# Designing a minibinder against stage II sporulation protein E

The target is stage II sporulation protein E from Actinomycetes, or possibly one domain of it. Its site combines largely hydrophobic strands, neighbouring helices and aspartate-bearing loops. All structures and binding effects here are predictions and may be mistaken.

Target sequence: MTGAGPGQLLSWLNIVAHHLTGAVTATAVCALYDPDRRVLRWARAGHLPPVVVRGAEASPLPLVKGLLLGAVPEAVYEEAEVQFAPDDTLLMYTDGLIERRDRSVEESLTHLLTTARSAPKTLDQQLDRLLTYSRSDTDDDTCIVGIRVA

Starting binder, 91 residues: MRRRRRREYRVGGLRVRIDEDEDPDLPALVALHPPPKPVEIEINVSRLRPGADEIVIRSRRGGLRIRIVPDPDSDRPRAEIEELPEIPPPQ

The predicted pose of the binder on its target:
């Protein structure tokens, strides 16, 4: 509703997940984008932060607090804002892109960032490269969402 | 019209929902992991404007490209969705 942000939405989802029969845990990233201001408000639950690509730079968004959904009913989901410039790319990804048996999460994220700093002209080309060079263990759960800001 | 403009797709093992309803502050992405499968993605594009902003959802099994374009039959823009082909597996 008006005024509900990504953090409050994740808080609601956390309560729902905690009370479901069979007690399910899950990861999530929730974001709201204001195209007039080019500002993203975002929060996470147990998931690694999105990545911003700007020119030849790629970096994850700051690590804000947010526990796995369903684990702790009173968990707090911290919101953050990030200001975009034209031609910035936001990358969000499923855990399958990062989780590998032969690498740590830190090594996989470093590889992702290094690949993202190669700047193909189109968003499609950039995402295809990231998927090709990620060498993930499973293709079914591996997905990238890219948003190119104009 | 009161009918929601919502489309659902499968991209590999992922369920993707694109929502065009005029609704404030819906989340751009919700991914659930681990089970149940499939992983679900929901994107609401109702506040986006026609222009160069571009959204791509990509996996090796396919993908979607979403652009916001003017709708000649409405005073609201519409989402133009193109399905993308599989990326061949590496050797």

Each step mutates the running best, initially the starting binder. Residues belong to the binder unless marked as the target's.

## 1. What does Leu14→Phe/Arg61→Lys do?

The modelled interface is about as good as before, so neither mutation is kept. Phe14 retains leucine's contacts with target Asp141 and Cys143 and adds target Thr94 and Thr142. Lys61 rests against target Asp139, but target Asp140 loses its salt bridge to Arg61 and its backbone hydrogen bond to Gly13. Gains and losses may cancel.

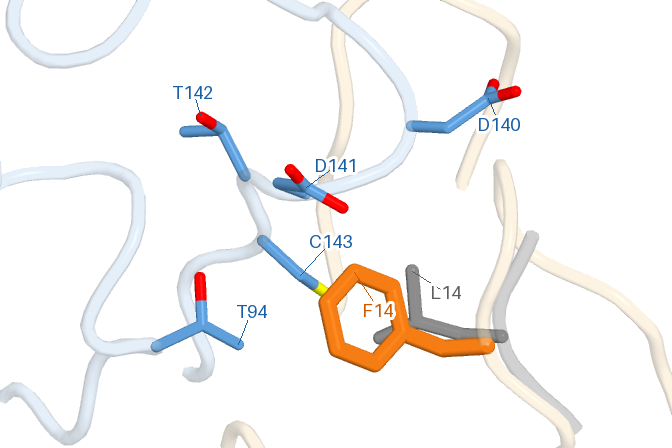
Leu14→Phe, old side chain gray and new orange, with target Thr94, Asp141, Thr142 and Cys143 in blue. In every panel, a dashed line is a polar contact in that particular model; the description keeps to bonds found in a majority of the models.

## 2. How does Arg58→His/Arg61→Met fare?

By the model, this design is less likely to bind, and it is dropped. His58 still touches target Leu127 and Leu131, but a hydrogen bond replaces the salt bridge to target Asp128. Met61 merely touches target Asp140, formerly a salt-bridge partner. Removing positive charges beside these acids plausibly accounts for the decline.

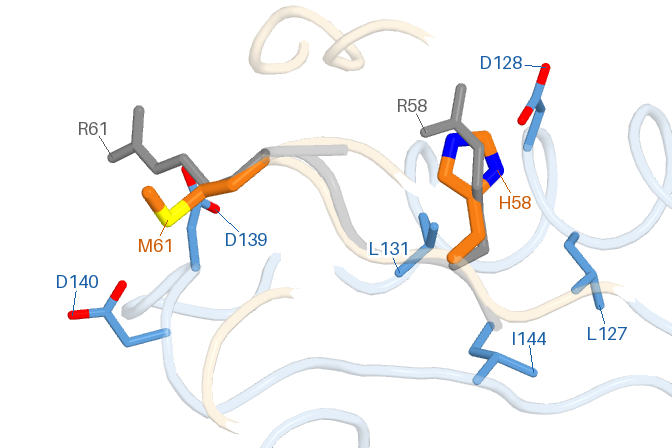
Arg58→His/Arg61→Met with target Leu127, Asp128, Leu131 and Asp140.

## 3. What follows from Asp53→Glu/Ile57→Val?

The modelled interface improves, making this the running best. Asp53 hydrogen-bonds to the backbone of target Ala150, whereas the longer glutamate lies against target Tyr33. Val57 preserves the contact with target Val145, which Ile41 now also reaches. Extra reach at 53 or reduced bulk at 57 could be responsible.

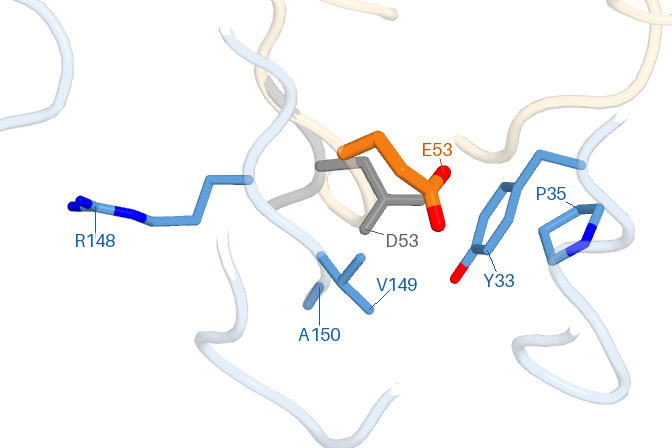
Asp53→Glu with target Tyr33, Val149 and Ala150.

## 4. What happens with Leu29→Phe/Glu53→Lys?

The result is inferior by the score and is discarded. Position 29 only grazes the target with either side chain. Lys53 leaves target Tyr33, gaining a salt bridge to target Asp87 and a backbone hydrogen bond to target Arg148. Meanwhile Ile41 loses target Val145, and Leu48 loses target Pro35. The lost packing may outweigh the new bonds.

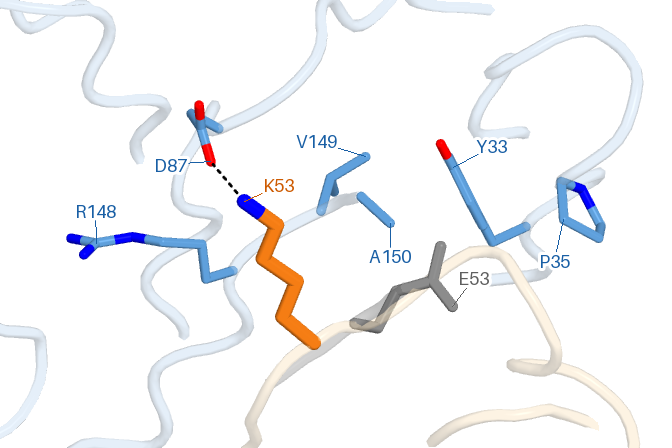
Glu53→Lys with target Tyr33, Asp87 and Arg148.

## 5. Does Ala31→Ser/Arg61→Thr change the prediction?

Predicted binding stays about level, and the running best stands. Ser31, like alanine, only brushes the strand around target Ala28. Thr61 gives up the salt bridge to target Asp140 and finds no lasting partner, suggesting that this bridge is dispensable.

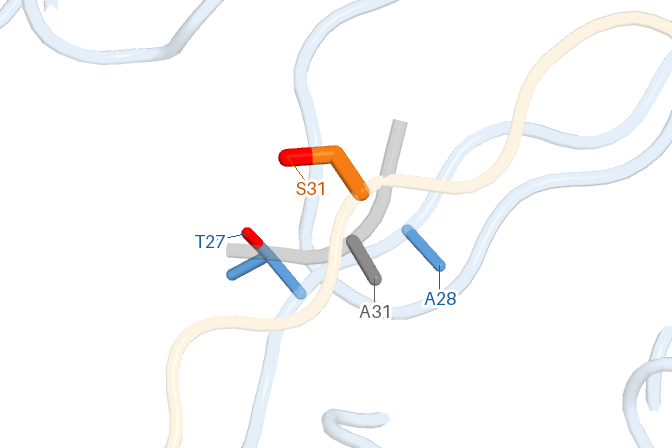
Ala31→Ser with target Thr27 and Ala28.

## 6. What is the effect of Asp23→His/Arg65→Leu?

By the score it is a near tie, and neither mutation is retained. Position 23 has no stable contact either way, while Leu65 forfeits the salt bridge to target Asp124. The binder shifts, losing contacts with target Asp140 and Asp141 but gaining target Leu32, Tyr33 and Pro35 through Pro27 and Ala28, which may compensate.

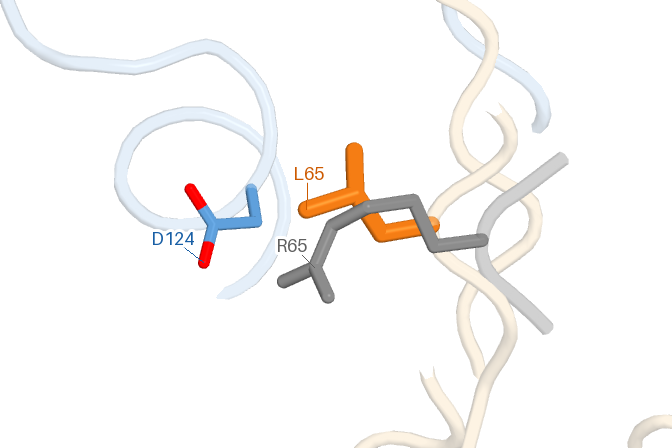
Arg65→Leu with target Asp124.

## 7. How does Glu54→Gln/Val56→Ala compare?

The model finds it about equally likely to bind, so the running best remains. Gln54 removes a negative charge near target Asp124, but the pair surrenders packing against target Leu123 and Leu127. Their backbone hydrogen bonds to target Arg148 and Gly146 persist, perhaps enough to hold the strand in place.

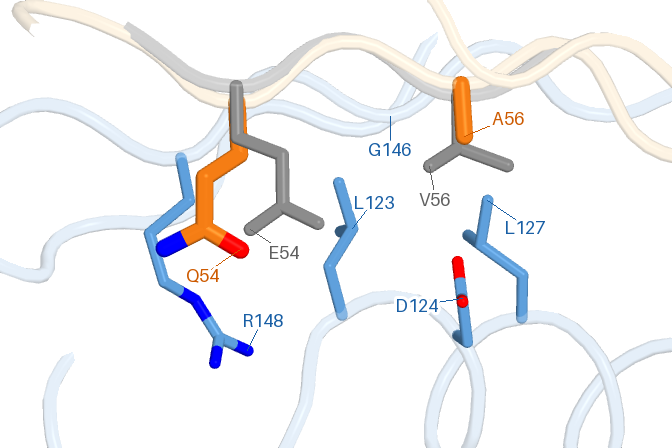
Glu54→Gln/Val56→Ala with target Leu123, Asp124, Leu127, Gly146 and Arg148.

## 8. What comes of Leu32→Asn/Pro34→Asn?

The modelled interface holds roughly steady, and the mutations are left behind. Leu32 skims target Ala26 and Thr27, and Pro34 rests on target Ala26, whereas neither asparagine makes a persistent contact. These small nonpolar contacts appear to contribute little.

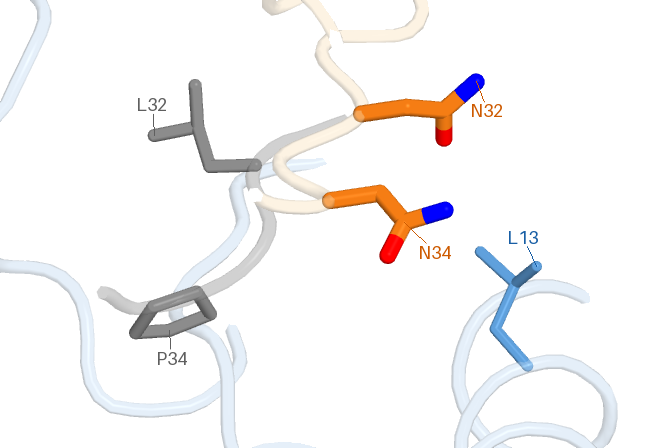
Leu32→Asn/Pro34→Asn with target Leu13, the old binder overlaid on the new pose.

## 9. Where does Arg58→Ala/Arg61→Glu lead?

The modelled interface deteriorates, and the pair is rejected. Ala58 keeps its backbone bond to target Ile144 and its contact with target Leu127, but loses target Leu131 and the bridge to target Asp128. Glu61 disengages from target Asp140. Since step 5 tolerates losing Arg61, suspicion falls on position 58, although repulsion of Glu61 by the acidic loop could contribute.

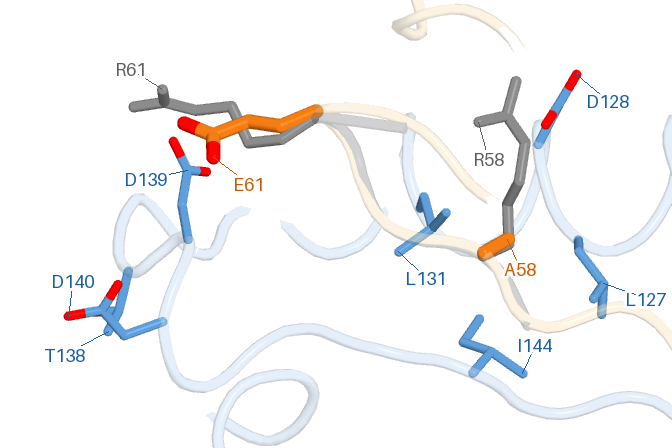
Arg58→Ala/Arg61→Glu with target Leu127, Asp128, Leu131 and Asp140.

## 10. What does Leu48→Phe/Ala52→Gly do?

This design is superior by the score and becomes the running best. Phe48 keeps leucine's contact with target Pro35 and adds target Tyr33, both suitable partners for an aromatic ring. Gly52 loses a backbone hydrogen bond to target Ala150, while Glu53 gains target Val149 and Pro27 gains target Leu32. The larger ring, glycine's flexibility or both may help.

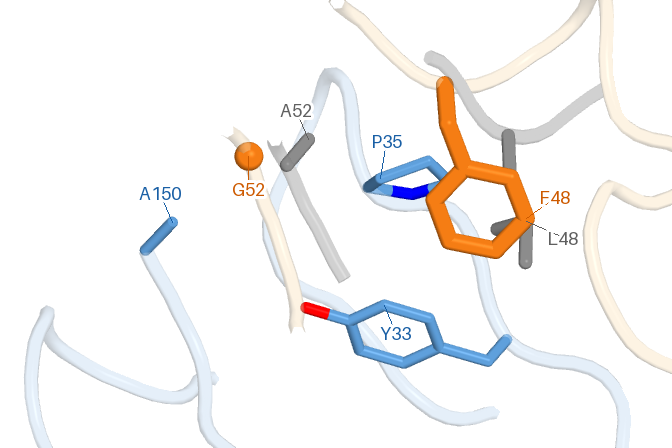
Leu48→Phe/Ala52→Gly with target Tyr33, Pro35 and Ala150.

## 11. How does Lys37→Gln fare?

Binding is about as likely as before, by the model, and lysine stays. Neither side chain holds a steady contact from this loop position, so the charge probably matters little here.

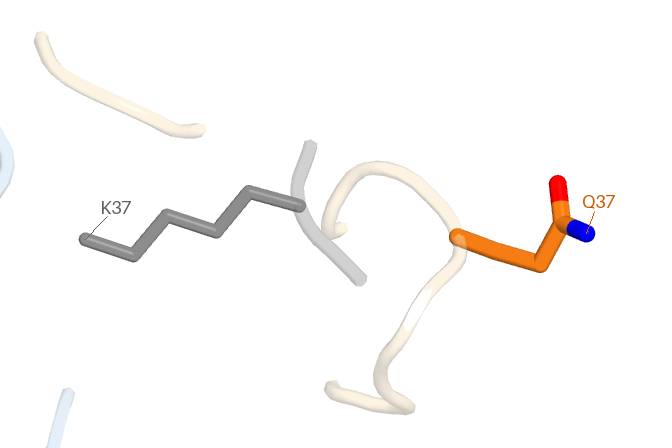
Lys37→Gln, the old binder overlaid on the new pose, with no target residue near enough to draw.

## 12. What happens with Arg60→Glu/Arg61→Ala?

The model rates binding less likely, so both arginines stay. Arg60 lies against target Leu131 and hydrogen-bonds to its backbone, whereas Glu60 hardly reaches it. Ala61 loses the bridge to target Asp140. The lost bonds and the extra negative charge near an acidic loop may outweigh a new bridge between Arg49 and target Asp36.

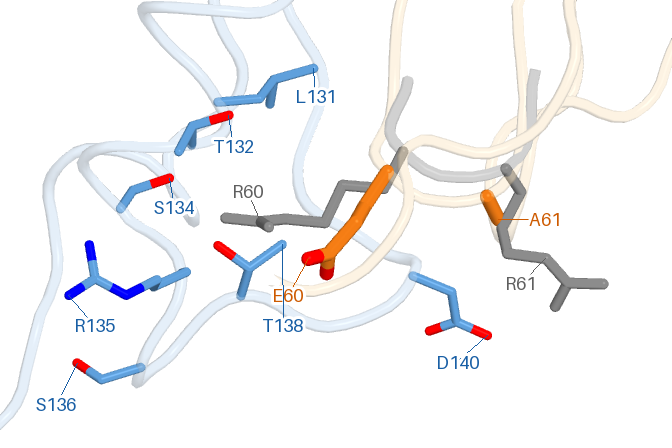
Arg60→Glu/Arg61→Ala with target Leu131, Thr138 and Asp140.

## 13. What follows from Val57→Leu/Ser59→Ala?

The design is comparable by the score and is not adopted. Leu57 meets target Val145 as valine does, and Ala59, like serine, makes only glancing contact around target Cys143. Phe48 loses target Tyr33 without an evident net cost. Both positions seem to accept modest changes.

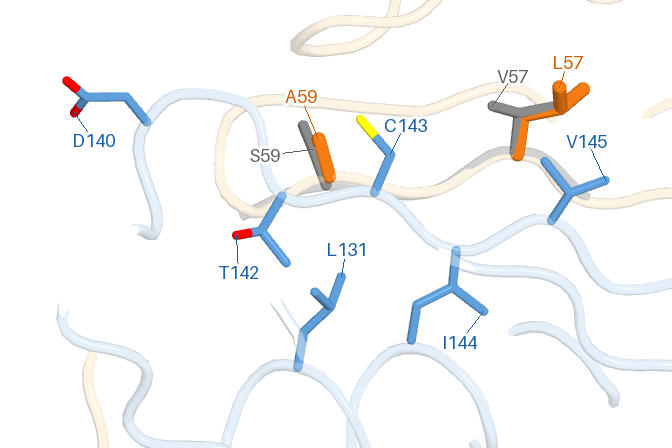
Val57→Leu/Ser59→Ala with target Leu131, Cys143 and Val145.

## 14. How does Glu53→Phe/Ser59→Trp compare?

Here the modelled interface deteriorates, leaving the running best in place. Phe53 still touches target Tyr33, Ile147 and Val149, but loses glutamate's hydrogen bond to that tyrosine and its contact with target Ala150. Despite its size, Trp59 gains no firm contact. The missing bond or poorly accommodated bulk could be the cause.

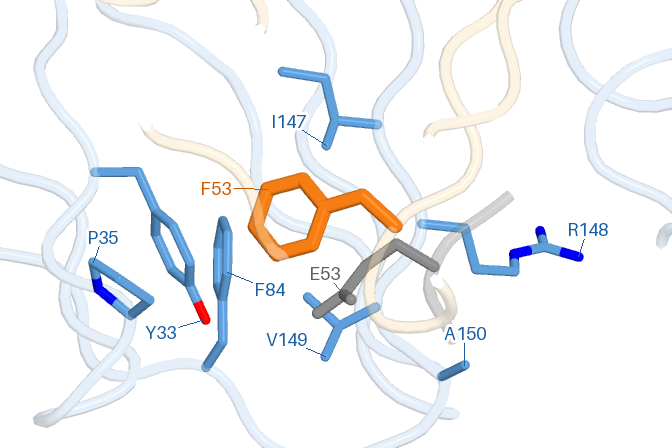
Glu53→Phe with target Tyr33, Ile147, Val149 and Ala150.

## 15. What is the effect of Ser59→Thr?

By the model, the design is more likely to bind, and it becomes the running best. Threonine settles against target Cys143, which serine only brushes, and His33 gains contact with target Asp141. This lone mutation earns the credit: its added methyl probably fills a small gap, and its branched shape suits a strand.

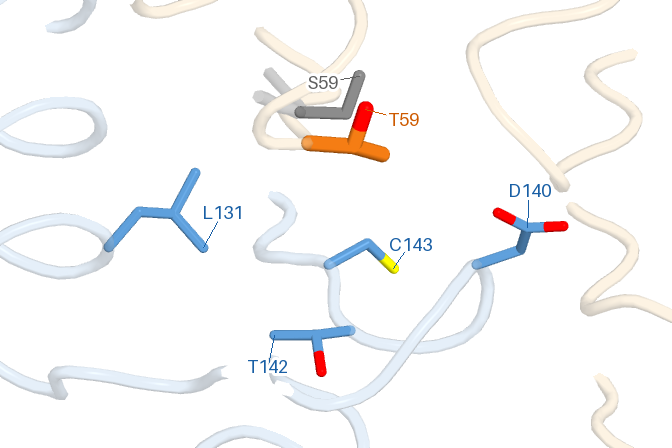
Ser59→Thr with target Leu131, Thr142 and Cys143.

## 16. What comes of Leu29→Phe/Arg47→Ala?

The modelled interface is about equally good, so the pair is not kept. Phe29 maintains leucine's contacts with target Ala31 and Met92 and adds target Val145. Ala47 loses the hydrogen bond to the backbone of target Tyr33, while Asp25 and His33 lose packing against target Thr2 and Asp141, respectively. These changes may offset each other.

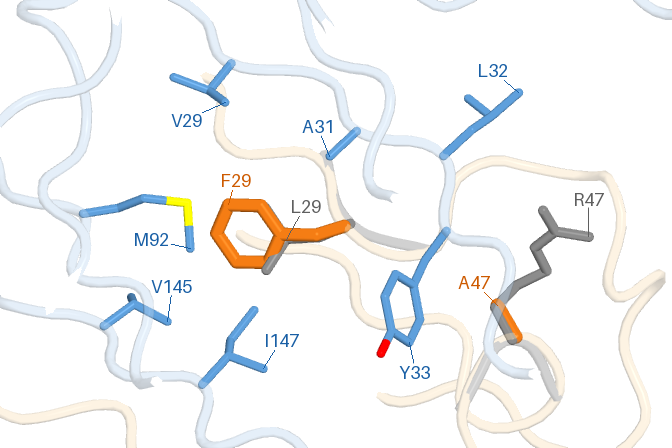
Leu29→Phe/Arg47→Ala with target Ala31, Tyr33, Met92 and Val145.

## What this target wants from a binder

The overall best comes from step 15 and carries Leu48→Phe/Ala52→Gly/Asp53→Glu/Ile57→Val/Ser59→Thr. It is far superior to the start by the score, and its interface is predicted with confidence.

Final sequence: MRRRRRREYRVGGLRVRIDEDEDPDLPALVALHPPPKPVEIEINVSRFRPGGEEIVVRTRRGGLRIRIVPDPDSDRPRAEIEELPEIPPPQ

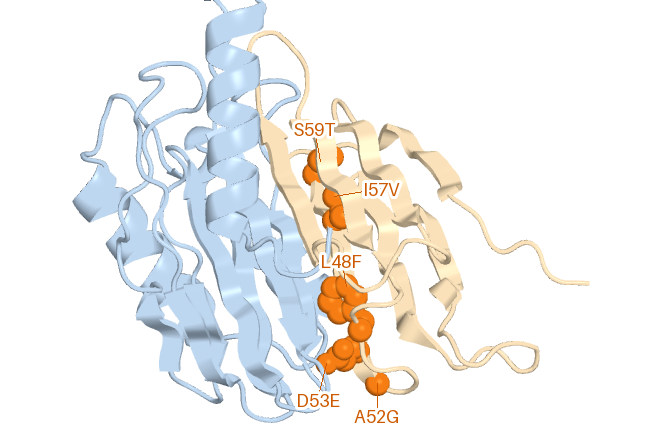
The final complex, target pale blue and binder pale orange, with side chains that differ from the start as orange spheres.

The predictions favor a binder that pairs strands with the target. Glu54, Val56 and Arg58 make backbone hydrogen bonds to target Arg148, Gly146 and Ile144, while residues 28 to 33 pair along target Thr27 to Ala31.

On this framework, they favor arginine at 58, whose long chain lies across target Leu127 and Leu131 and whose charge meets target Asp128. Arginine also suits 60, beside the backbone of target Leu131. Position 57 takes an aliphatic side chain against target Val145, and 59 does best with threonine against target Cys143. Near target Tyr33, the preferred combination is an aromatic ring at 48, glycine at 52 and hydrogen-bonding glutamate at 53. Of these preferences, only Thr59 is tested alone.

The predictions argue against removing Arg58 or Arg60 together with Arg61, and against the combinations that put lysine or phenylalanine at 53 or tryptophan at 59. Not every salt bridge seems to matter equally: designs lacking the one from Arg61 or Arg65 can hold level in the model.